User: What surface does this minibinder cover on its target, an Hpt domain-containing protein from Spirochaetia?

Target: MVPRALPSSSSMKVEISKDLEDLIPGYLDGIRKTVNDYKDFLSRDDWENLRVHGHRMKGSGGGYGFHFLTEKGKQIEDAAKEKDGDSIKAAITELDEYLGTLEIEFVDSEDW

Starting binder, 87 residues: MSPEKIEESKKIGIKVLRTLIKIQISVNKGNSKKARELLKEAKRLYEEHVGFGAETPRAKKMVKFGKGEIEFSEWSIKKLEEAQRAQ

Structure prediction before any mutation:
């Protein structure tokens, strides 16, 4: 069994198509807002909004290259269904670290 | 299919991808009206892309991904609109 651990803070590299480069800052701003919203929802035990926004994050990231967002969105969605606030708090911490250390390589769309 | 048509299919596929990301940006900002406008445009571009019928691995991947993302976008916008009506 491979231990579940956060990626190293020095090597969170994601490959994204160059054709999307101008849109990525706005996309990530929205993700950062969503992560802050998770903190607010959790403080109010708003399990339904946690579930909905977790599902949205799960669905939005992976096809563009942000697979960690898919993983954490699923974790938050599943934890919200079980009212597992500790799992959600852990996911929020990991998301903050990911977004703070994220390094994007913009690659040619032909590689895609 | 001609090399010219393959290149045009790629360009339209890129437009589909860009429009799909713009939907997510609009939903994240709470702008359901803009997201609906973009979804309509994404569907139009997707149908145009499918209409080229390109058989490249890139085009096939885009057809499958684009269908799923359009369905997801419809769901995501609906949830935003429901939340806005509850206010």

Model: It covers a mostly helical surface. Binder helix 1 lies along the target's Leu20, Leu23 and Tyr27, beside the acidic Asp19 and Asp22. Binder helix 3 covers the target's Arg56, Ser60, Gly63 and Tyr64, and both helices reach Trp112 on the target's tail. All structures and outcomes here are a model's predictions, plausible but untested by experiment.

User: What happens with the binder swaps L17M and K61Q together?

Model: The binder's Leu17, in helix 1, rests on target Trp112, while its Lys61, in helix 3, has no lasting partner. This candidate ranks level with the start, which remains the baseline, the design to beat. Met17 adds target Tyr64, but binder Val27 and Ser76 let go of target Arg56, so gains and losses may cancel.

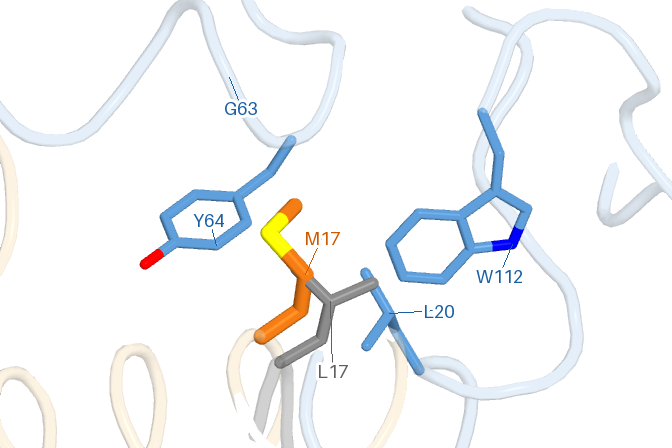
L17M beside target Leu20, Gly63, Tyr64 and Trp112, with the old side chain gray, the new one orange and target residues blue. The close-ups each come from a single predicted structure, whose polar contacts are dashed; the description keeps to bonds found in a majority of the models.

User: What about N28E?

Model: Binder Asn28, in helix 1, sits against target Gly30. The swap is predicted to be tolerated, with no gain, so the baseline stays. Glu28 keeps that contact and forms a salt bridge with target Arg56, which loses its packing with binder Trp75 and a hydrogen bond to binder Ser76. The arginine may simply be trading partners.

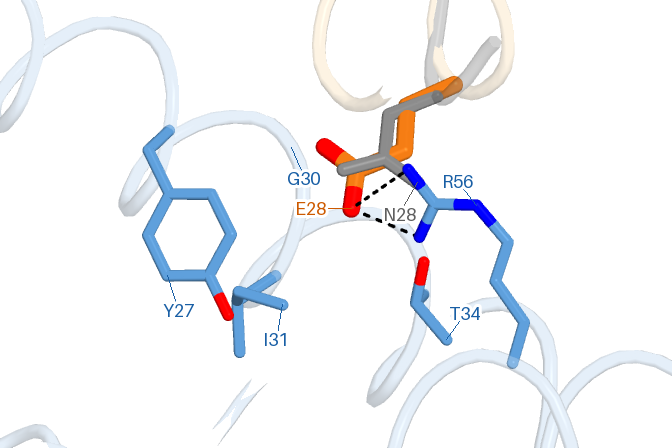
N28E with target Tyr27, Gly30, Ile31, Thr34 and Arg56.

User: And F65M?

Model: Phe65, in binder helix 3, lies on target Gly63 and Tyr64. This candidate ranks better and becomes the baseline. Met65 holds both and adds target Ser60. The binder shifts, giving up some helix 1 contacts, while its Glu69 gains a salt bridge to target Arg56 and a hydrogen bond to Ser60. A slim, flexible side chain probably lets helix 3 settle onto this glycine-rich surface more easily than a rigid ring does.

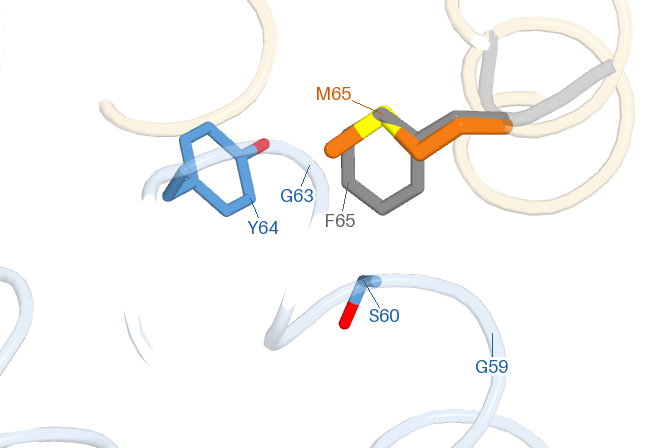
F65M near target Gly59, Ser60, Gly63 and Tyr64, with the old binder laid onto the new pose.

User: How does L20F fare?

Model: The binder's Leu20, in helix 1, only grazes target Tyr64. The swap ranks worse and is dropped. Phe20 engages the tyrosine no further, although binder Ile21 gains a contact with target Leu20. The contacts don't explain the decline.

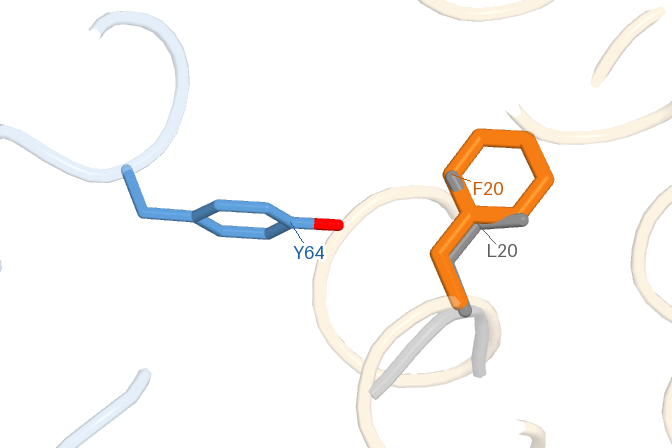
L20F beside target Tyr64.

User: What does Q24F do?

Model: In the current baseline, Gln24 of binder helix 1 just brushes target Arg56. The swap is predicted to be advantageous and is carried forward. Phe24 nestles against target Tyr27, Gly30, Ile31 and Arg56, spanning two helices. Glycine has no side chain, so Gly30 likely leaves a hollow that the ring can fill, burying nonpolar surface.

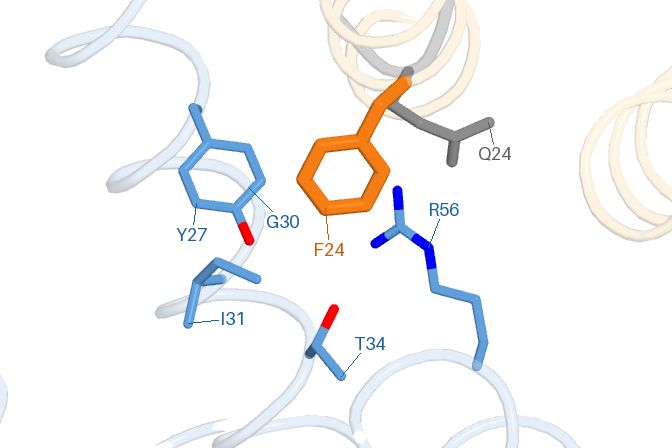
Q24F among target Tyr27, Gly30, Ile31, Thr34 and Arg56.

User: What about L20F with the binder's Phe24 in place?

Model: Binder Leu20 still only skims target Tyr64. Again the candidate ranks worse, and leucine stays. The ring adds no real contact, while binder Lys10 loses target Ser109 and binder His49 loses target Trp112. Extra bulk here may disturb the binder's own packing.

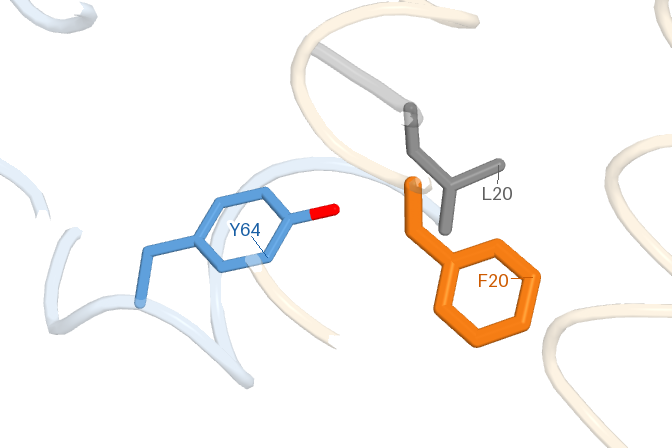
L20F and target Tyr64.

User: Suppose G13A and N28E come together?

Model: In binder helix 1, Gly13 hardly reaches target Trp112, and Asn28 now leans on target Lys33. The pair is predicted to be damaging and is set aside. Ala13 meets Trp112 and Glu28 moves to target Gly30, but binder Lys10 parts from target Ser109. N28E alone is tolerated on the starting design, which casts suspicion on G13A, though the changed baseline leaves the blame uncertain.

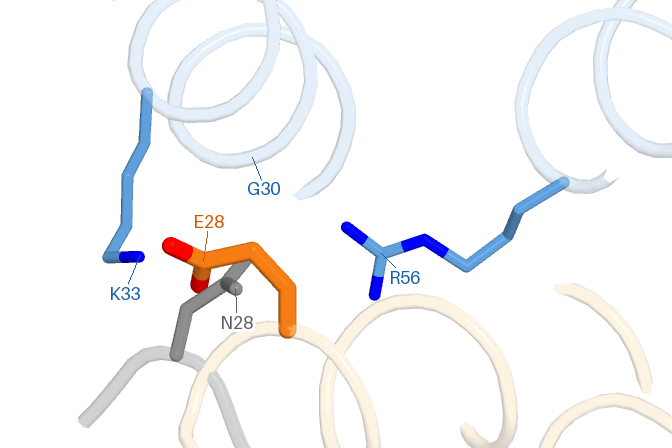
N28E with target Gly30, Lys33 and Arg56.

User: How about I21M?

Model: Ile21, in binder helix 1, sits among target Leu20, Leu23, Tyr27 and Tyr64. The ranking hardly moves, and the baseline keeps isoleucine. Met21 exchanges target Leu20 for Ile24 and adds a backbone hydrogen bond to Tyr64. This greasy patch appears to accept either hydrophobic shape.

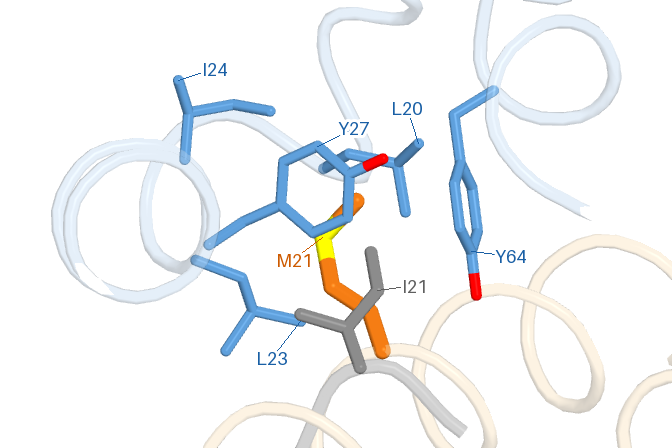
I21M among target Leu20, Leu23, Ile24, Tyr27 and Tyr64.

User: And F24E?

Model: Binder Phe24 contacts target Tyr27, Gly30, Ile31 and Arg56. Glutamate ranks worse, so the ring stays. Glu24 keeps Tyr27 and hydrogen-bonds to target Ser60, but loses the other three and forms no salt bridge with Arg56. With both glutamine and glutamate behind phenylalanine, the site seems to reward nonpolar bulk over polar bonding.

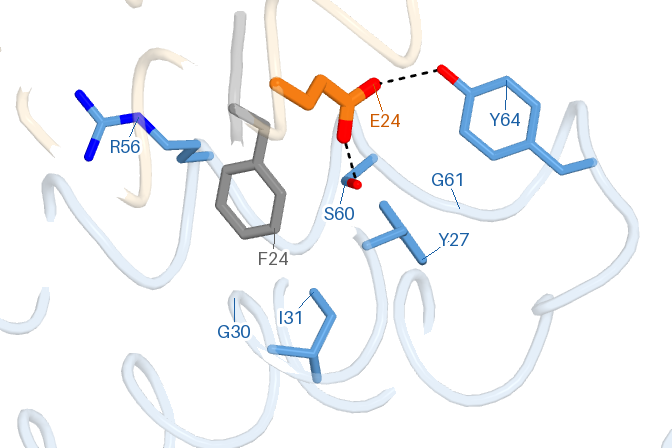
F24E with target Tyr27, Gly30, Ile31, Arg56 and Ser60.

User: What comes of S9E with K22F?

Model: In binder helix 1, Ser9 hydrogen-bonds to the backbone of target Trp112, and Lys22 lies against target Leu23. This candidate ranks far worse and is discarded. Glu9 has no stable partner, Phe22 still reaches only Leu23, and binder Lys10 and His49 lose contacts with the target's tail. That acidic tail may repel Glu9, and removing lysine's charge near target Asp22 could also hurt, but the two effects can't be separated.

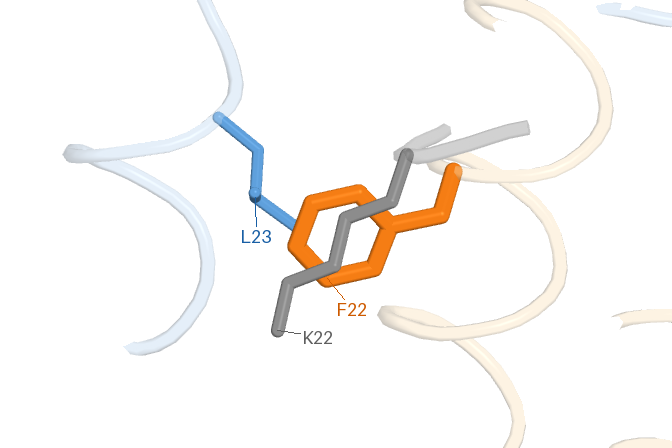
K22F against target Leu23.

User: What about I6R with K61Q?

Model: Binder Ile6, in helix 1, touches target Asp111, and binder Lys61 still has no regular partner. Together the swaps rank better, and both enter the baseline. Arg6 lies on target Trp112, while Gln61 brushes target Gly62 and Gly63. New hydrogen bonds join binder His49 to Trp112 and binder Arg58 to the Gly63 backbone. Arginine plausibly suits an aromatic ring on an acidic tail, but neither swap can take the credit alone.

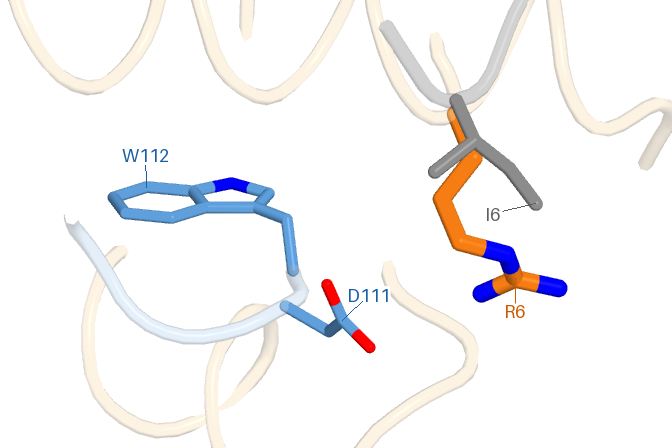
I6R beside target Asp111 and Trp112.

User: How does E69K compare?

Model: Glu69, in binder helix 3, forms a salt bridge with target Arg56, touches Ser60 and hydrogen-bonds to Tyr64. Reversing its charge is predicted to be damaging, so glutamate remains. Lys69 bonds instead to the backbone of target Gly59 and Gly62, and the hydrogen bonds from binder His49 and Arg58 disappear. Losing the charge pairing with Arg56 is a likely cause.

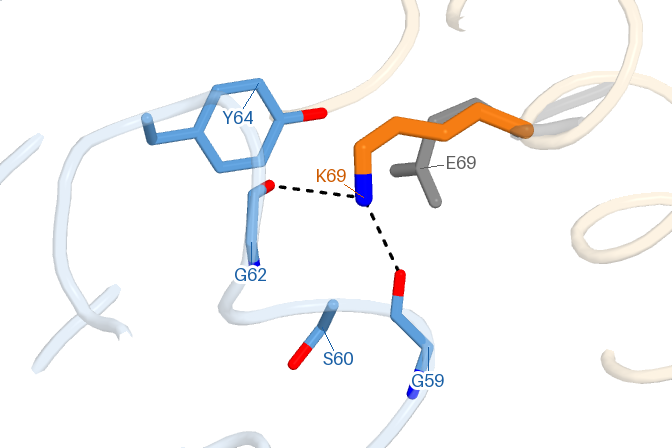
E69K near target Gly59, Ser60, Gly62 and Tyr64, with the old binder laid onto the new pose.

User: And H49R?

Model: His49, in binder helix 2, both presses against and hydrogen-bonds to target Trp112. The candidate ranks about even, leaving the baseline unchanged. Arg49 keeps the packing without the bond. Binder Thr56 and Arg58 each lose a Trp112 contact, while binder Met62 gains target Gly63. The histidine's hydrogen bond therefore looks dispensable.

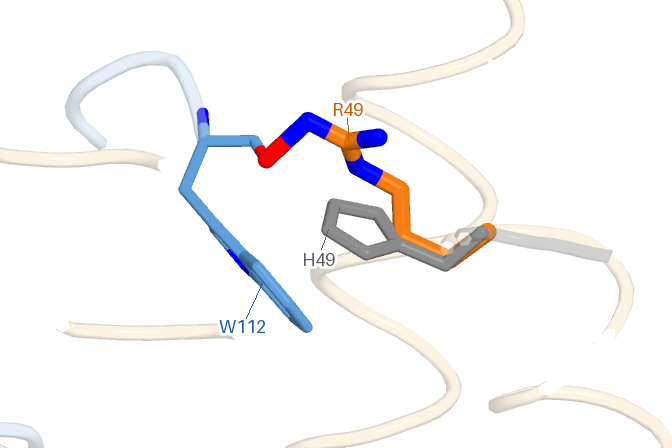
H49R next to target Trp112.

User: What does R58W do?

Model: Arg58, in binder helix 3, bonds to the backbone of target Gly63 and rests against Trp112. Tryptophan ranks worse and is not kept. Trp58 retains only the Trp112 contact, suggesting that arginine's long reach to the backbone matters.

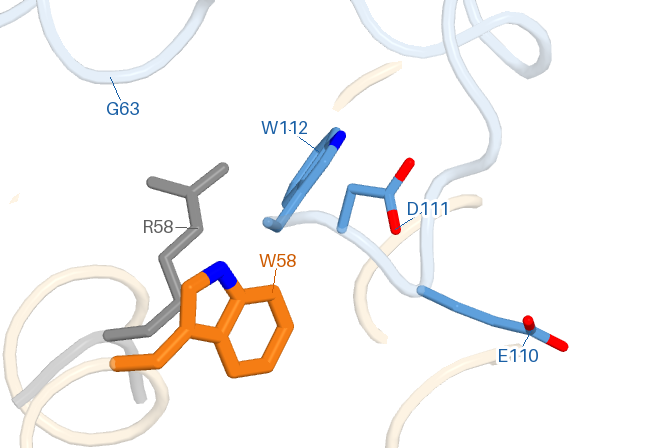
R58W with target Gly63, Glu110, Asp111 and Trp112.

User: And R58Y?

Model: This replaces the same binder arginine, between target Gly63 and Trp112. It too is predicted to be damaging, and Arg58 stays. Tyr58 touches Trp112 without bonding to Gly63, and binder His49 comes away from Trp112. Neither ring seems able to link the target's helix and tail as arginine does.

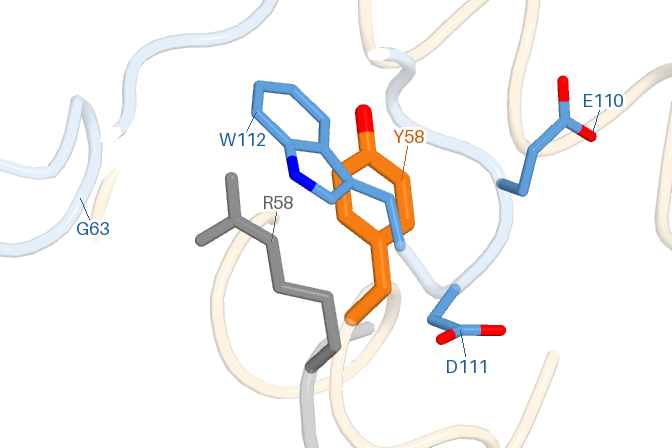
R58Y with target Gly63, Glu110, Asp111 and Trp112.

User: What happens with W75N?

Model: Trp75, in binder helix 3, now touches target Val52. The swap is predicted to be tolerated, without displacing the baseline. Asn75 makes no lasting contact, so the large ring probably contributes little at this edge of the interface.

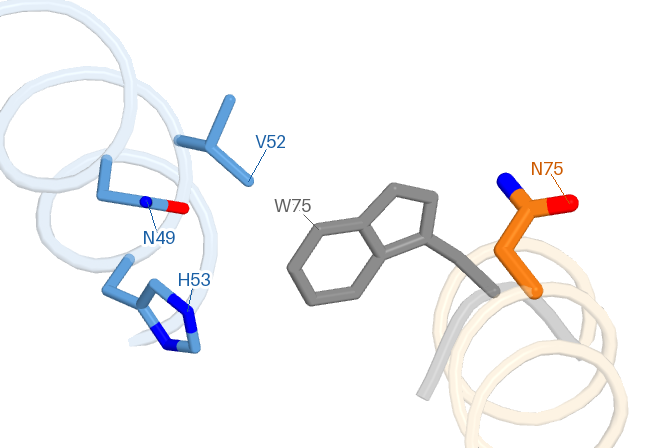
W75N near target Asn49, Val52 and His53.

User: How about I25A?

Model: Ile25, in binder helix 1, covers target Gly26. The candidate ranks worse, so isoleucine is retained. Ala25 falls short of the target, binder Ile21 loses target Leu20, and binder His49 loses its bond to target Trp112. Opposite a glycine, the binder presumably has to supply the bulk.

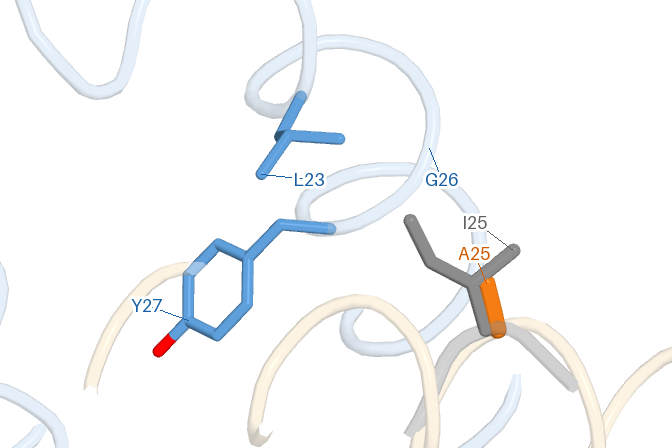
I25A with target Leu23, Gly26 and Tyr27.

User: What about R6I with K79L?

Model: Binder Arg6 rests on target Trp112, while Lys79, in binder helix 3, has no persistent contact. The pair ranks far worse and is dropped. Leu79 reaches target Val52, but Ile6 finds no partner, and binder His49 loses Trp112 even as binder Ile14 gains it. This fits a useful role for Arg6, though K79L may share the blame.

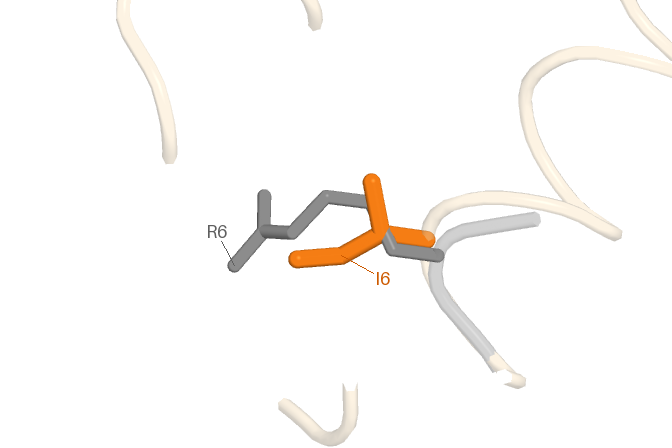
R6I, with the old binder laid onto the new pose and no target residue close enough to be drawn.

User: Which design ranks best overall?

Model: The one carrying I6R, Q24F, K61Q and F65M. It ranks far better than the start, and its interface is predicted with confidence.

Its sequence: MSPEKREESKKIGIKVLRTLIKIFISVNKGNSKKARELLKEAKRLYEEHVGFGAETPRAKQMVKMGKGEIEFSEWSIKKLEEAQRAQ

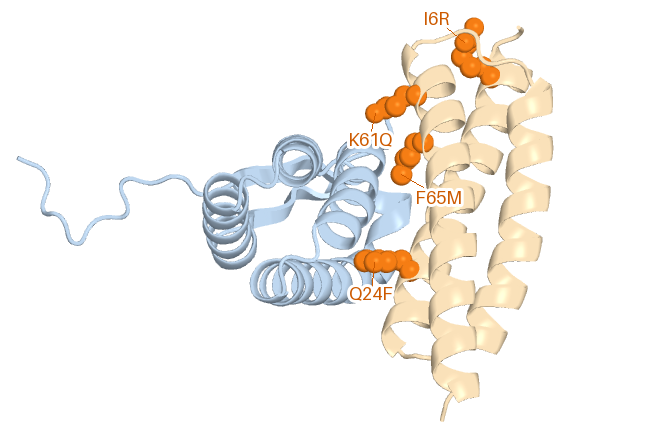
The whole final complex, with the target pale blue, the binder pale orange and side chains that differ from the start as orange spheres.

User: So what does this target want from a binder?

Model: The predictions favor a hydrophobic face on binder helix 1: an aromatic ring at position 24 against target Tyr27, Gly30 and Ile31, isoleucine's bulk at 25 over target Gly26, and isoleucine or methionine at 21. On binder helix 3, they favor flexible methionine at 65, an acid at 69 facing target Arg56, and arginine at 58 linking target Gly63 and Trp112. Binder Arg6 and Lys10 appear to suit the target's acidic tail, though that evidence is less direct. Binder positions 49 and 75 allow some latitude.

They disfavor phenylalanine at binder position 20, polar side chains at 24, alanine at 25, aromatic rings at 58 and a positive charge at 69. The pairs to avoid are G13A with N28E and, especially, S9E with K22F and R6I with K79L.